# Fitting a minibinder to a charged and oily face of a monooxygenase

A surface that mixes carboxylates with oily side chains poses an awkward chemical problem: a binder has to cover the nonpolar parts without stranding the neighbouring charges away from water. This site on an antibiotic biosynthesis monooxygenase from Pseudomonadota is such a surface, with acidic helices running beside phenylalanines and leucines. The binder is a helical minibinder of 70 residues. All structures and outcomes here are computed, with predicted complexes judged at their interface, and none is measured.

Target sequence: MTELTNIAFIRALPGKSLELGRELCALVTPTREEEGCIGYEVHQSGDDPDIWFLYENWRSAEDMEAHFDTPHFAAFSERAEMLVEGELTLHRFMRYSDVKVIEARGCAA

Starting binder: NALAEKYVREAERLVEEKSAESPRKKKRYERVLRMFKRSVKEYSSISDEEDFVRLVRRSYQFFLWLLALQ

A model of the two together, with the target as the first chain:
């Protein structure tokens, strides 16, 4: 399985940014408890307070997809309809750094 | 309402298309479609036509938002 990094940018509806932030933060603990979640972070843009950035690391694409079937994501989805607007910007990456290679150092017989 | 029916048909077509492209995601796409249809049904009790149309359009944009996320 290949680890997956998911990048999401979400725009709040006018006047809804703090409420969206609260709902996104409510996802953090239960998402981090998912077996396949390596990391899950919510950020608010310093340049535009209506823009939110999620940085997610998953054990595999299948594990990230399982996230969308969880009760906590379902609850978020029901609340988010009146909080978000416009386009969702998504990018998905395979982590390429930090692959540990266990190498023999010196003479191994 | 004819506009709401148009949005529902477009959502159904899009889910059918995406399910054919990614069959393993079909269940999730269908769940998102059911959420949209439920919202449209709930809005059907709204008597103000402008409010109804506005809410259906927003719900459709959110449907597209969720669909892209899957």
């Amino acid at each position: 399985m290949t680890e997956l990094t998911n990048i999401a940018f979400i725009r709040a509806l006018p006047g809804k940014s703090l409420e969206l932030g609260r709902e996104l933060c409510a996802l953090v603990t239960p998402t981090r408890e998912e077996e396949g979640c390596i990391g899950y972070e919510v950020h608010q843009s310093g340049d535009d307070p209506d823009i939110w950035f999620l940085y997610e690391n998953w054990r595999s694409a299948e594990d990230m997809e399982a996230h969308f079937d969880t009760p906590h994501f379902a609850a978020f989805s029901e609340r988010a309809e009146m909080l978000v607007e416009g386009e969702l910007t998504l990018h998905r990456f395979m982590r390429y750094s930090d692959v540990k290679v266990i190498e023999a150092r010196g003479c191994a017989a | 309402n004819a506009l709401a029916e148009k949005y529902v048909r477009e959502a159904e077509r899009l889910v059918e298309e995406k399910s054919a492209e990614s069959p393993r995601k079909k269940k999730r796409y269908e769940r998102v479609l059911r959420m949209f249809k439920r919202s449209v049904k709930e809005y059907s009790s709204i008597s103000d036509e402008e409010d109804f149309v506005r809410l259906v359009r927003r719900s459709y944009q959110f449907f597209l938002w969720l669909l892209a996320l899957q």

In the starting model, the binder's second and third helices face the target. Each round makes a pair of swaps in the best design so far and is compared with it.

## Round 1: L55E/F62I

Binder Leu55 only grazes target Met82, while binder Phe62 lies against target Ser77, Ala80, Glu81 and Val84. Predicted affinity falls sharply, and the starting design stays. No reliable pose emerges. Isoleucine may cover the patch less well than a flat ring, and the new glutamate adds charge near an acidic surface, but the two effects cannot be separated.

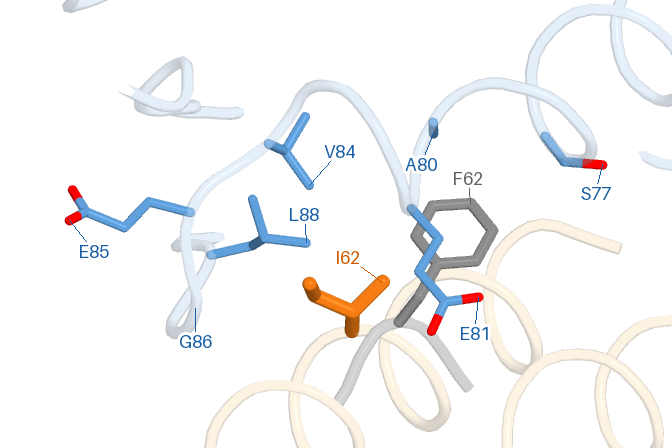
F62I beside target Ser77, Ala80, Glu81 and Val84, with the old side chain gray, the new one orange and target residues blue. Dashes in these pictures mark polar contacts in a single prediction; some don't hold up in repeat predictions, and the text doesn't count them.

## Round 2: R28K/R31I

Binder Arg28 rests on target Glu65 and Asp69 and forms a salt bridge with the former; binder Arg31 pairs with Asp69. The swaps are predicted to weaken binding greatly and are dropped. The model cannot place this variant with confidence. Lysine keeps a charge and isoleucine has none, so thinning the polar network over these carboxylates is a plausible cause.

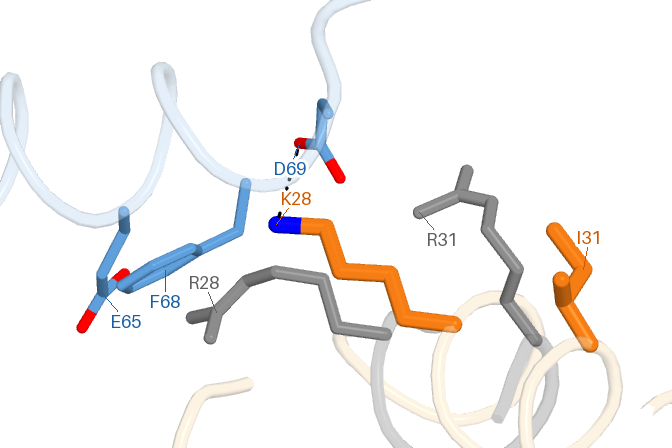
R28K/R31I near target Glu65, Phe68 and Asp69.

## Round 3: L69I/Q70M

Binder Leu69 touches target Phe68, Phe73, Leu88 and Leu90 and makes a backbone hydrogen bond to Arg92. The binder's terminal Gln70 merely brushes target Glu65, Phe68, Phe73 and Arg92. Predicted affinity rises, and both swaps carry forward.

Ile69 retains Phe68, Leu90 and the backbone bond, while Met70 settles on both target phenylalanines. A flexible, nonpolar thioether probably suits those rings better than an amide does, though neither swap is tested alone. Binder Lys25 also loses its unfavourable proximity to target Arg92.

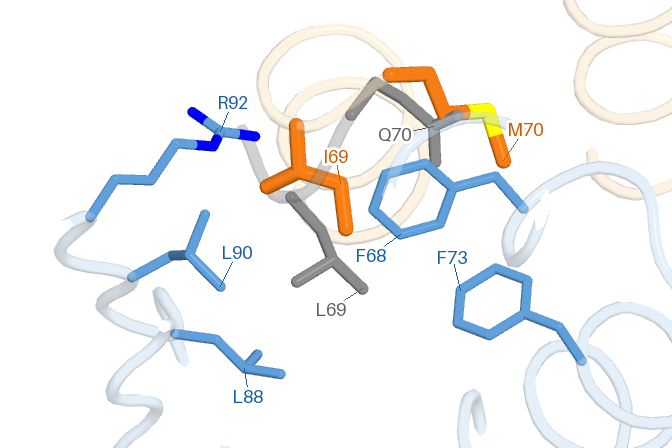
L69I/Q70M among target Phe68, Phe73, Leu88, Leu90 and Arg92.

## Round 4: S59P/I69Y

Binder Ser59 hydrogen-bonds to target Glu81, and binder Ile69 sits on target Phe68 and Leu90. This variant underperforms in silico and is set aside. Tyr69 keeps those neighbours and reaches target Asn6 with a hydrogen bond, but the backbone bond to Arg92 disappears, and Pro59 hardly meets Glu81. The lost bonds, or proline's strain on the third helix, may outweigh the gain.

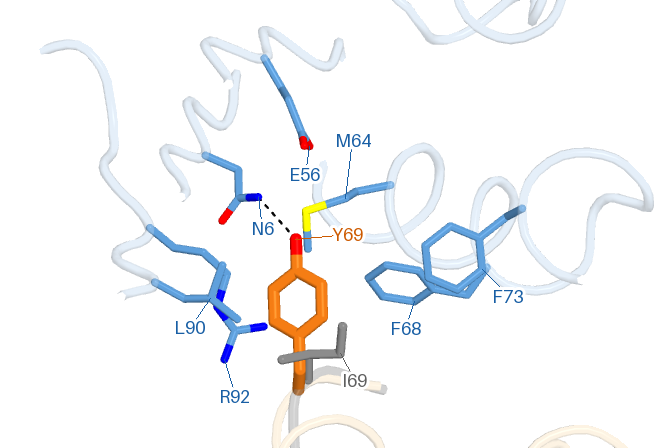
I69Y with target Asn6, Phe68, Leu90 and Arg92.

## Round 5: K25Y/W65L

Binder Lys25 now forms a salt bridge with target Glu65, and binder Trp65 leans on target Leu88. Predicted binding is reduced, so neither swap is kept. Tyr25 lies against the glutamate without balancing its charge, and Leu65 still meets Leu88. The lost charge may matter, but binder Arg28 and Tyr43 gain hydrogen bonds, so the contacts give no clear explanation.

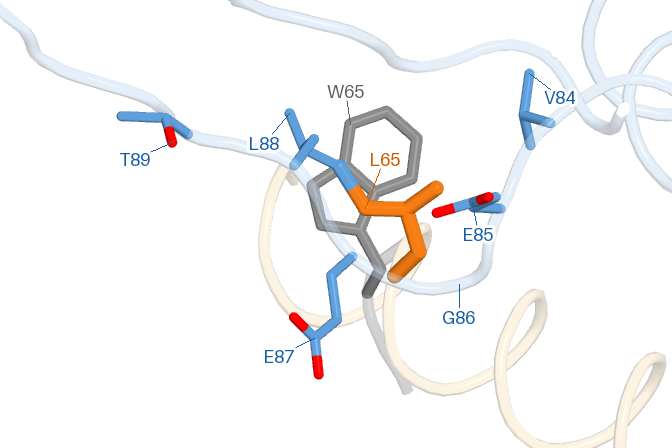
W65L alongside target residues Val84 through Thr89.

## Round 6: R28A/W65S

Binder Arg28 covers target Phe68 and pairs with Asp69, while binder Trp65 contacts target Leu88. Predicted binding is essentially unchanged, and the best design so far stands. Ala28 scarcely reaches Asp69, but Ser65 stays against Leu88 and hydrogen-bonds to its backbone. Either both large side chains are dispensable here, or a gain at one position offsets a loss at the other.

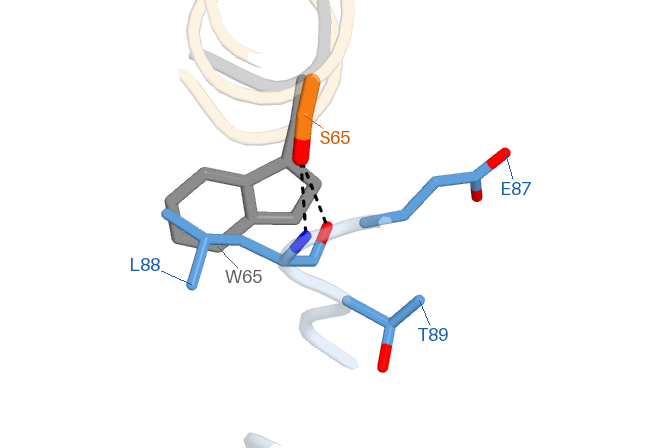
W65S next to target Glu87, Leu88 and Thr89.

## Round 7: R58L/F62I

Binder Arg58 touches target Leu13 and hydrogen-bonds to the backbone of Glu81 and Val84. Binder Phe62 occupies the target's patch from Ser77 to Val84. Predicted affinity falls, and the pair is discarded. The binder docks differently, with its Leu58 on target Ala61, Met64 and Glu65 and its Ile62 on target Phe68 and Arg92. Losing the ring and the backbone bonds together probably removes what held the earlier orientation.

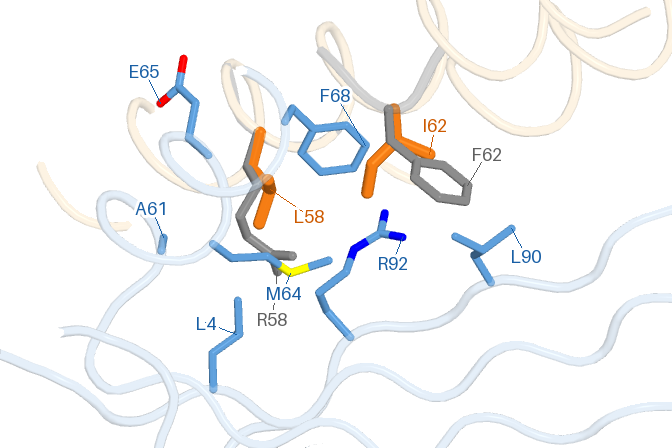
R58L/F62I near target Ala61, Met64, Glu65, Phe68 and Arg92, with the old binder laid onto the new pose.

## Round 8: K25Q/F62D

The swaps replace binder Lys25, the partner of target Glu65, and binder Phe62, which spans target Ser77, Ala80, Glu81 and Val84. A steep drop in predicted affinity rules them out, and no dependable pose is found. In the existing orientation, aspartate would bring a negative charge onto a partly nonpolar patch beside Glu81, which is likely to be costly.

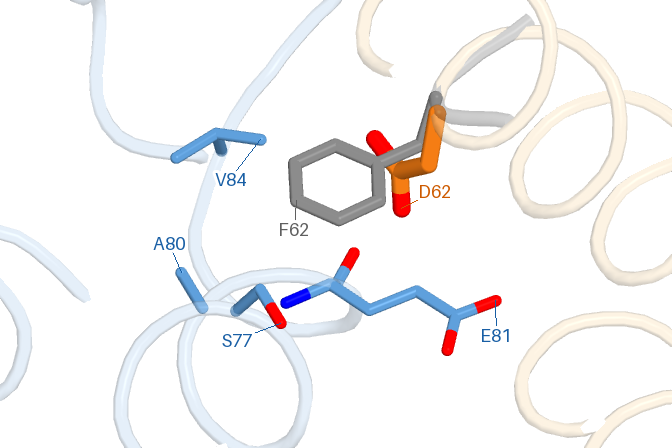
F62D by target Ser77, Ala80, Glu81 and Val84, with the variant laid onto the earlier design's pose.

## Round 9: W65R/L66D

Binder Trp65 contacts target Leu88, and binder Leu66 lies on target Phe73 and Ser77. The variant underperforms badly in silico and is not retained. Its placement is uncertain. Both swaps put charges on the oily face of the third helix, where burial would probably cost them their hydration.

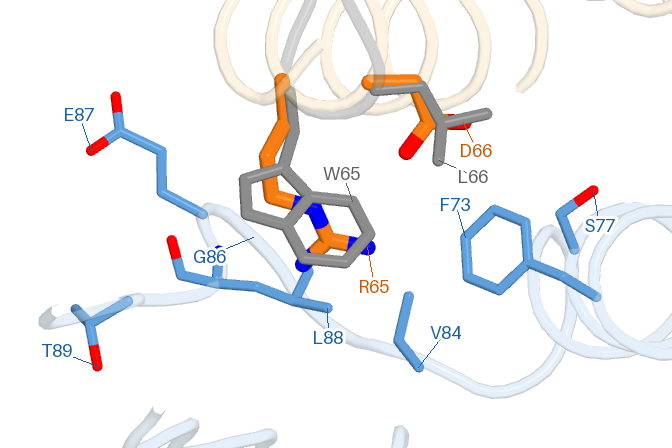
W65R/L66D near target Phe73, Ser77 and Leu88, with the variant laid onto the earlier design's pose.

## Round 10: R38Q/L66K

Binder Arg38 forms a salt bridge with target Glu78, while binder Leu66 covers target Phe73 and Ser77. Predicted binding is greatly reduced, leaving the best design so far in place. Again no trustworthy pose appears. Charges of both signs at binder position 66 have now accompanied large losses, suggesting a need for a nonpolar side chain, although each came with another swap.

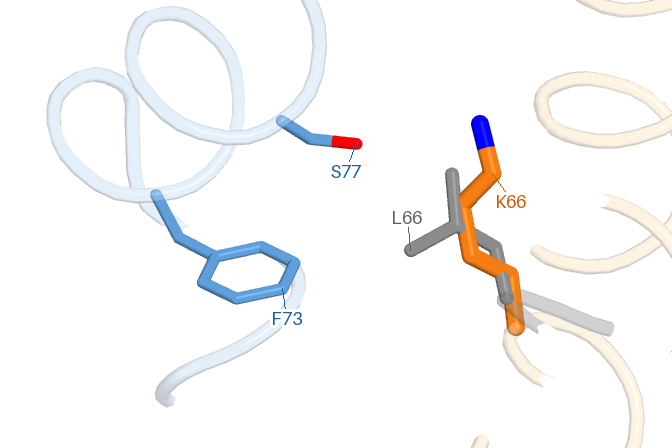
L66K beside target Phe73 and Ser77.

## Round 11: R38A/F62D

Here the binder gives up Arg38, paired with target Glu78, and Phe62, seated between target Ser77 and Val84. Predicted affinity holds about level, and the swaps are not adopted. The pose changes, however: Ala38 has no lasting contact, and Asp62 lies on target Leu90 and forms a salt bridge with Arg92. The aspartate has found a positive partner elsewhere, so this is no evidence that the original patch accepts it.

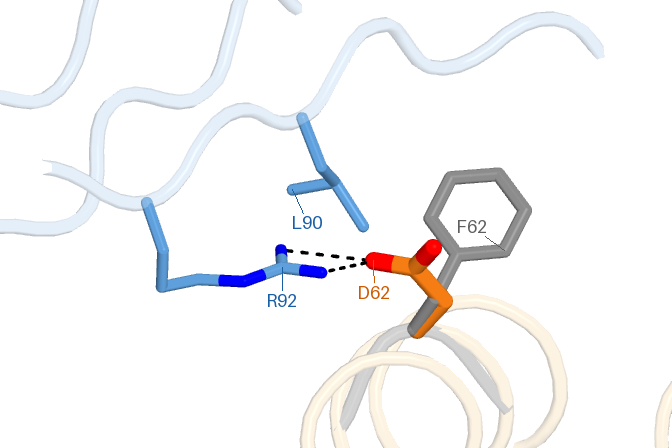
F62D with target Leu90 and Arg92, the old binder laid onto the new pose.

## Round 12: Y7L/E21G

Neither binder Tyr7, in the first helix, nor binder Glu21, in a loop, makes steady contact with the target. The pair is predicted to strengthen binding and joins the best design so far.

The new residues make no steady contact either. Elsewhere, binder Arg24 gains a salt bridge with target Asp69, binder Arg28 bonds to the backbone of target Glu65, and binder Trp65 reaches target Ile10. Binder Lys25 loses its bridge, and binder Ile69 leaves target Leu90. The effect appears indirect, perhaps a shift in how the helices sit or less repulsion from the acidic target.

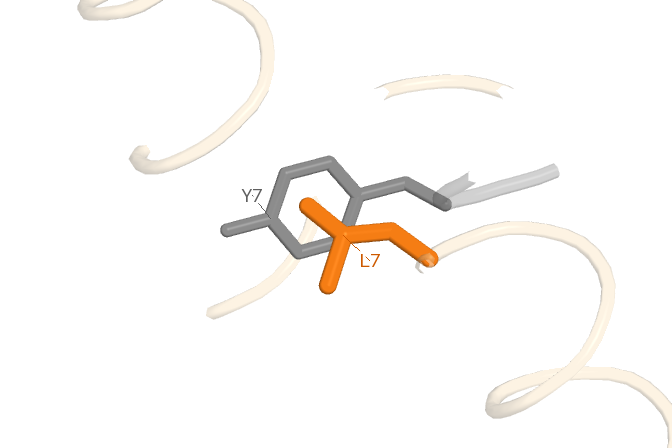
Y7L, with no target residue close enough to be drawn.

## Round 13: R31F/I69V

Binder Arg31 rests on target Ala74 and hydrogen-bonds to Ser77. Binder Ile69 contacts target Phe68 and Leu88, with its backbone bond to Arg92. Predicted affinity falls, so both residues stay as they were. Val69 preserves these contacts with a smaller side chain, while Phe31 keeps Ala74 but cannot make the hydrogen bond. That missing bond or looser packing could account for the decline.

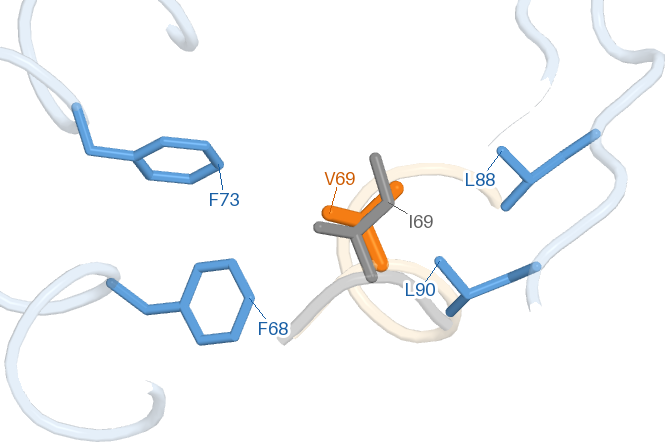
I69V among target Phe68, Phe73, Leu88 and Leu90.

## Round 14: F62Y/A68P

Binder Phe62 sits on target Ala80, Glu81 and Val84, and binder Ala68 just skims target Leu88 and Leu90. These swaps are predicted to weaken binding severely and are left behind. Tyr62 hydrogen-bonds to the backbone of target Ser77 but leaves Ala80, and Pro68 has no steady contact. Binder Trp65 also loses target Ile10 and Phe76. Proline may distort the end of the helix, though the added hydroxyl could contribute too.

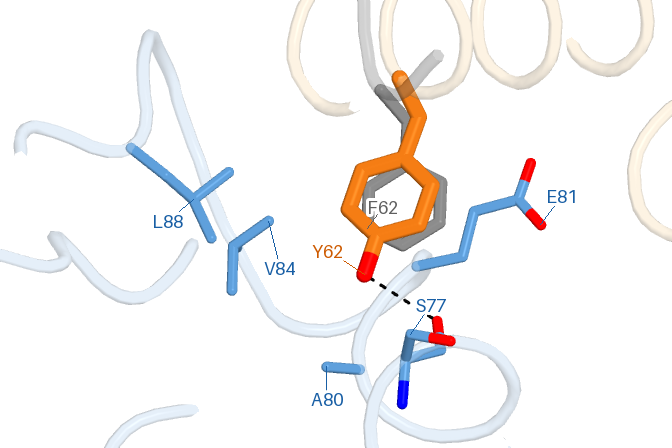
F62Y against target Ser77, Ala80, Glu81, Val84 and Leu88.

## Round 15: R24Q/S59D

Binder Arg24 pairs with target Asp69, and binder Ser59 hydrogen-bonds to target Glu81. Predicted affinity falls a long way, and the pair goes no further. There is no convincing pose to inspect. Glutamine gives up a salt bridge and aspartate would confront Glu81 with a like charge, so both swaps probably work against this acidic surface.

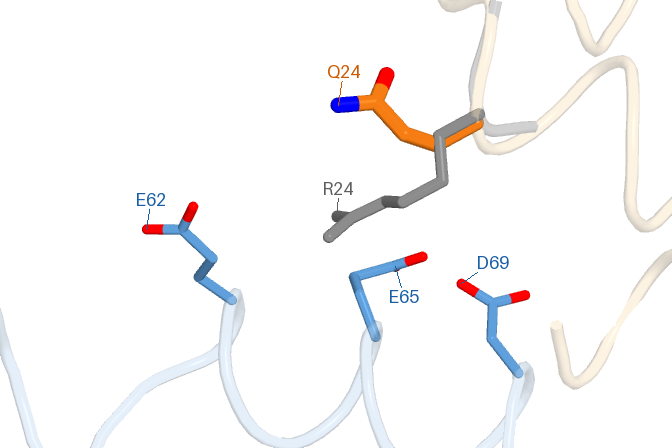
R24Q near target Glu62, Glu65 and Asp69, with the variant laid onto the earlier design's pose.

## Round 16: W65P/A68V

Binder Trp65 now touches target Ile10, Phe76, Val84, Gly86 and Leu88 and bonds to the backbone of Glu85. Binder Ala68 lightly meets target Leu88 and Leu90. In silico the variant underperforms by a wide margin and is dropped. It yields no settled pose. Since serine was tolerated at binder position 65, disruption of the helix by proline is a likelier cause than loss of the indole, and valine may add crowding.

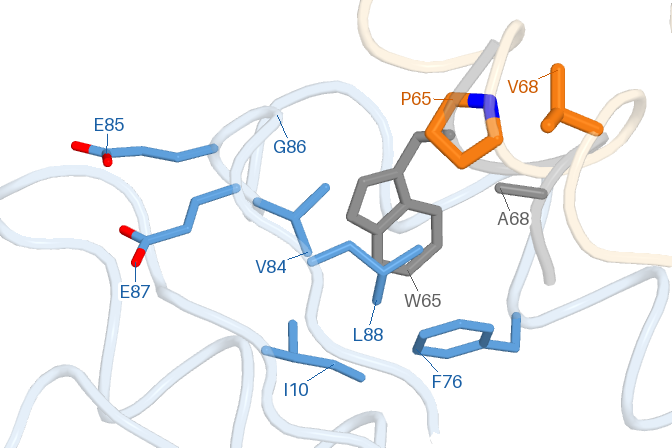
W65P/A68V near target Ile10, Phe76, Val84 and Leu88, with the variant laid onto the earlier design's pose.

## Round 17: R28H/R58W

Binder Arg28 bridges target Glu65 and Asp69, bonds to the Glu65 backbone and covers Phe68. Binder Arg58 only grazes target Leu13 and Met82. Predicted binding is much reduced, and both arginines stay. The model finds no reliable placement. The swaps remove positive charge, but alanine was tolerated at binder position 28 in an earlier design, so poorly fitting rings may matter as well.

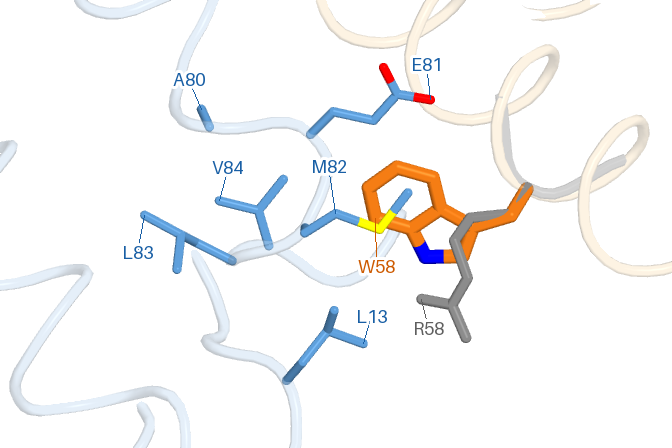
R58W near target Leu13, Glu81 and Met82, with the variant laid onto the earlier design's pose.

## Round 18: Q61T/W65S

Binder Gln61 has no steady target contact, while binder Trp65 spreads across target Ile10, Phe76 and the loop from Val84 to Leu88. The variant outperforms the best design so far in silico and takes its place.

Thr61 lies against target Gly86 and Glu87, and Ser65 touches Leu88 and hydrogen-bonds to its backbone. Binder Phe62 extends to target Ser77 and Leu88, while binder Ile69 trades target Phe68 and Leu88 for Leu90. Small side chains may let the helix sit closer to the loop. Ser65 made the same bond in round 6 without a net gain, so the credit belongs to the pair in this setting.

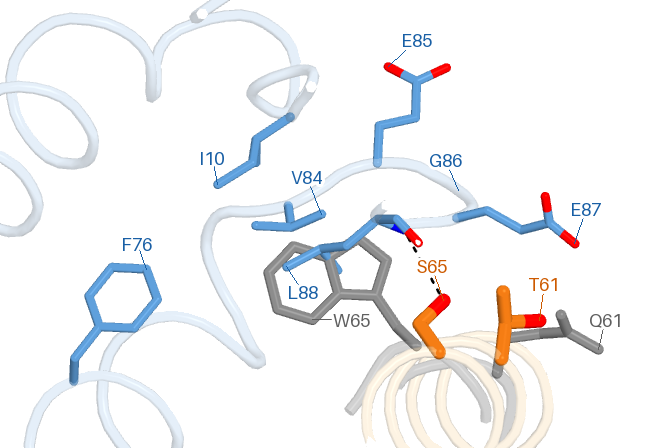
Q61T/W65S with target Ile10, Phe76 and residues Val84 through Leu88.

## Round 19: V32E/D51E

Binder Val32, in the second helix, and binder Asp51, in the third, both lack steady target contacts. Predicted affinity falls heavily, and neither swap is kept. Glu32 hydrogen-bonds to target Ser77, while Glu51 stays out of contact. Binder Arg31 and Met35 both lose their hold on Ser77. Despite new hydrogen bonds elsewhere, the added carboxylate probably unsettles the second helix against an already acidic face.

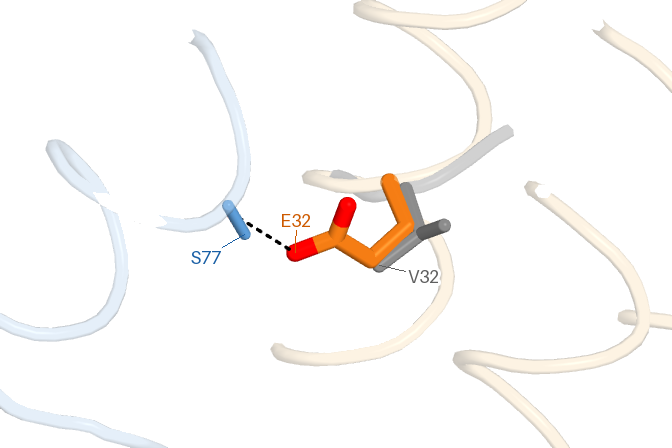
V32E beside target Ser77.

## What this target asks of a binder

The best design overall comes from round 18 and carries Y7L/E21G/Q61T/W65S/L69I/Q70M. Its modelled interface is confident, and its predicted affinity is far above that of the start.

Final binder: NALAEKLVREAERLVEEKSAGSPRKKKRYERVLRMFKRSVKEYSSISDEEDFVRLVRRSYTFFLSLLAIM

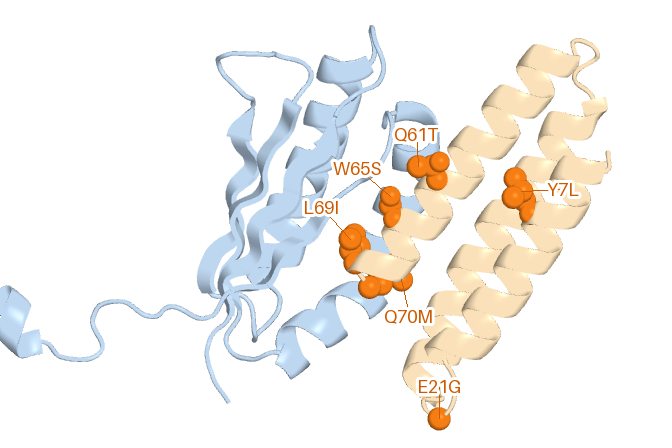
The whole final complex, with the target pale blue, the binder pale orange and side chains that differ from the start as orange spheres.

Along the binder's second helix, the predictions favor long, positive side chains and hydrogen-bond donors. Binder Arg24 and Arg28 meet target Glu65 and Asp69, although Arg28 could be replaced in one pairing. Binder Arg31 and Met35 cover the target from Ala74 to Glu78. Target Glu81 takes hydrogen bonds from binder Ser39 and, on the third helix, Ser59.

For the rest of the third helix, they favor nonpolar packing with small polar residues beside the target's loop. Binder Phe62 appears to anchor this pose on the patch around target Ala80, Val84 and Leu88. Binder Thr61 and Ser65 fit against target Gly86 through Leu88, and binder Arg58 rests on target Leu13. At the tip, binder Ile69 meets target Leu90 and bonds to Arg92 through the backbone, while binder Met70 covers target Phe68 and Phe73.

The predictions disfavor proline in the third helix, charge at binder position 66, new carboxylates near target Ser77 and Glu81, and replacement of binder Phe62. Because every swap came with a partner, these preferences remain inferences from pairs.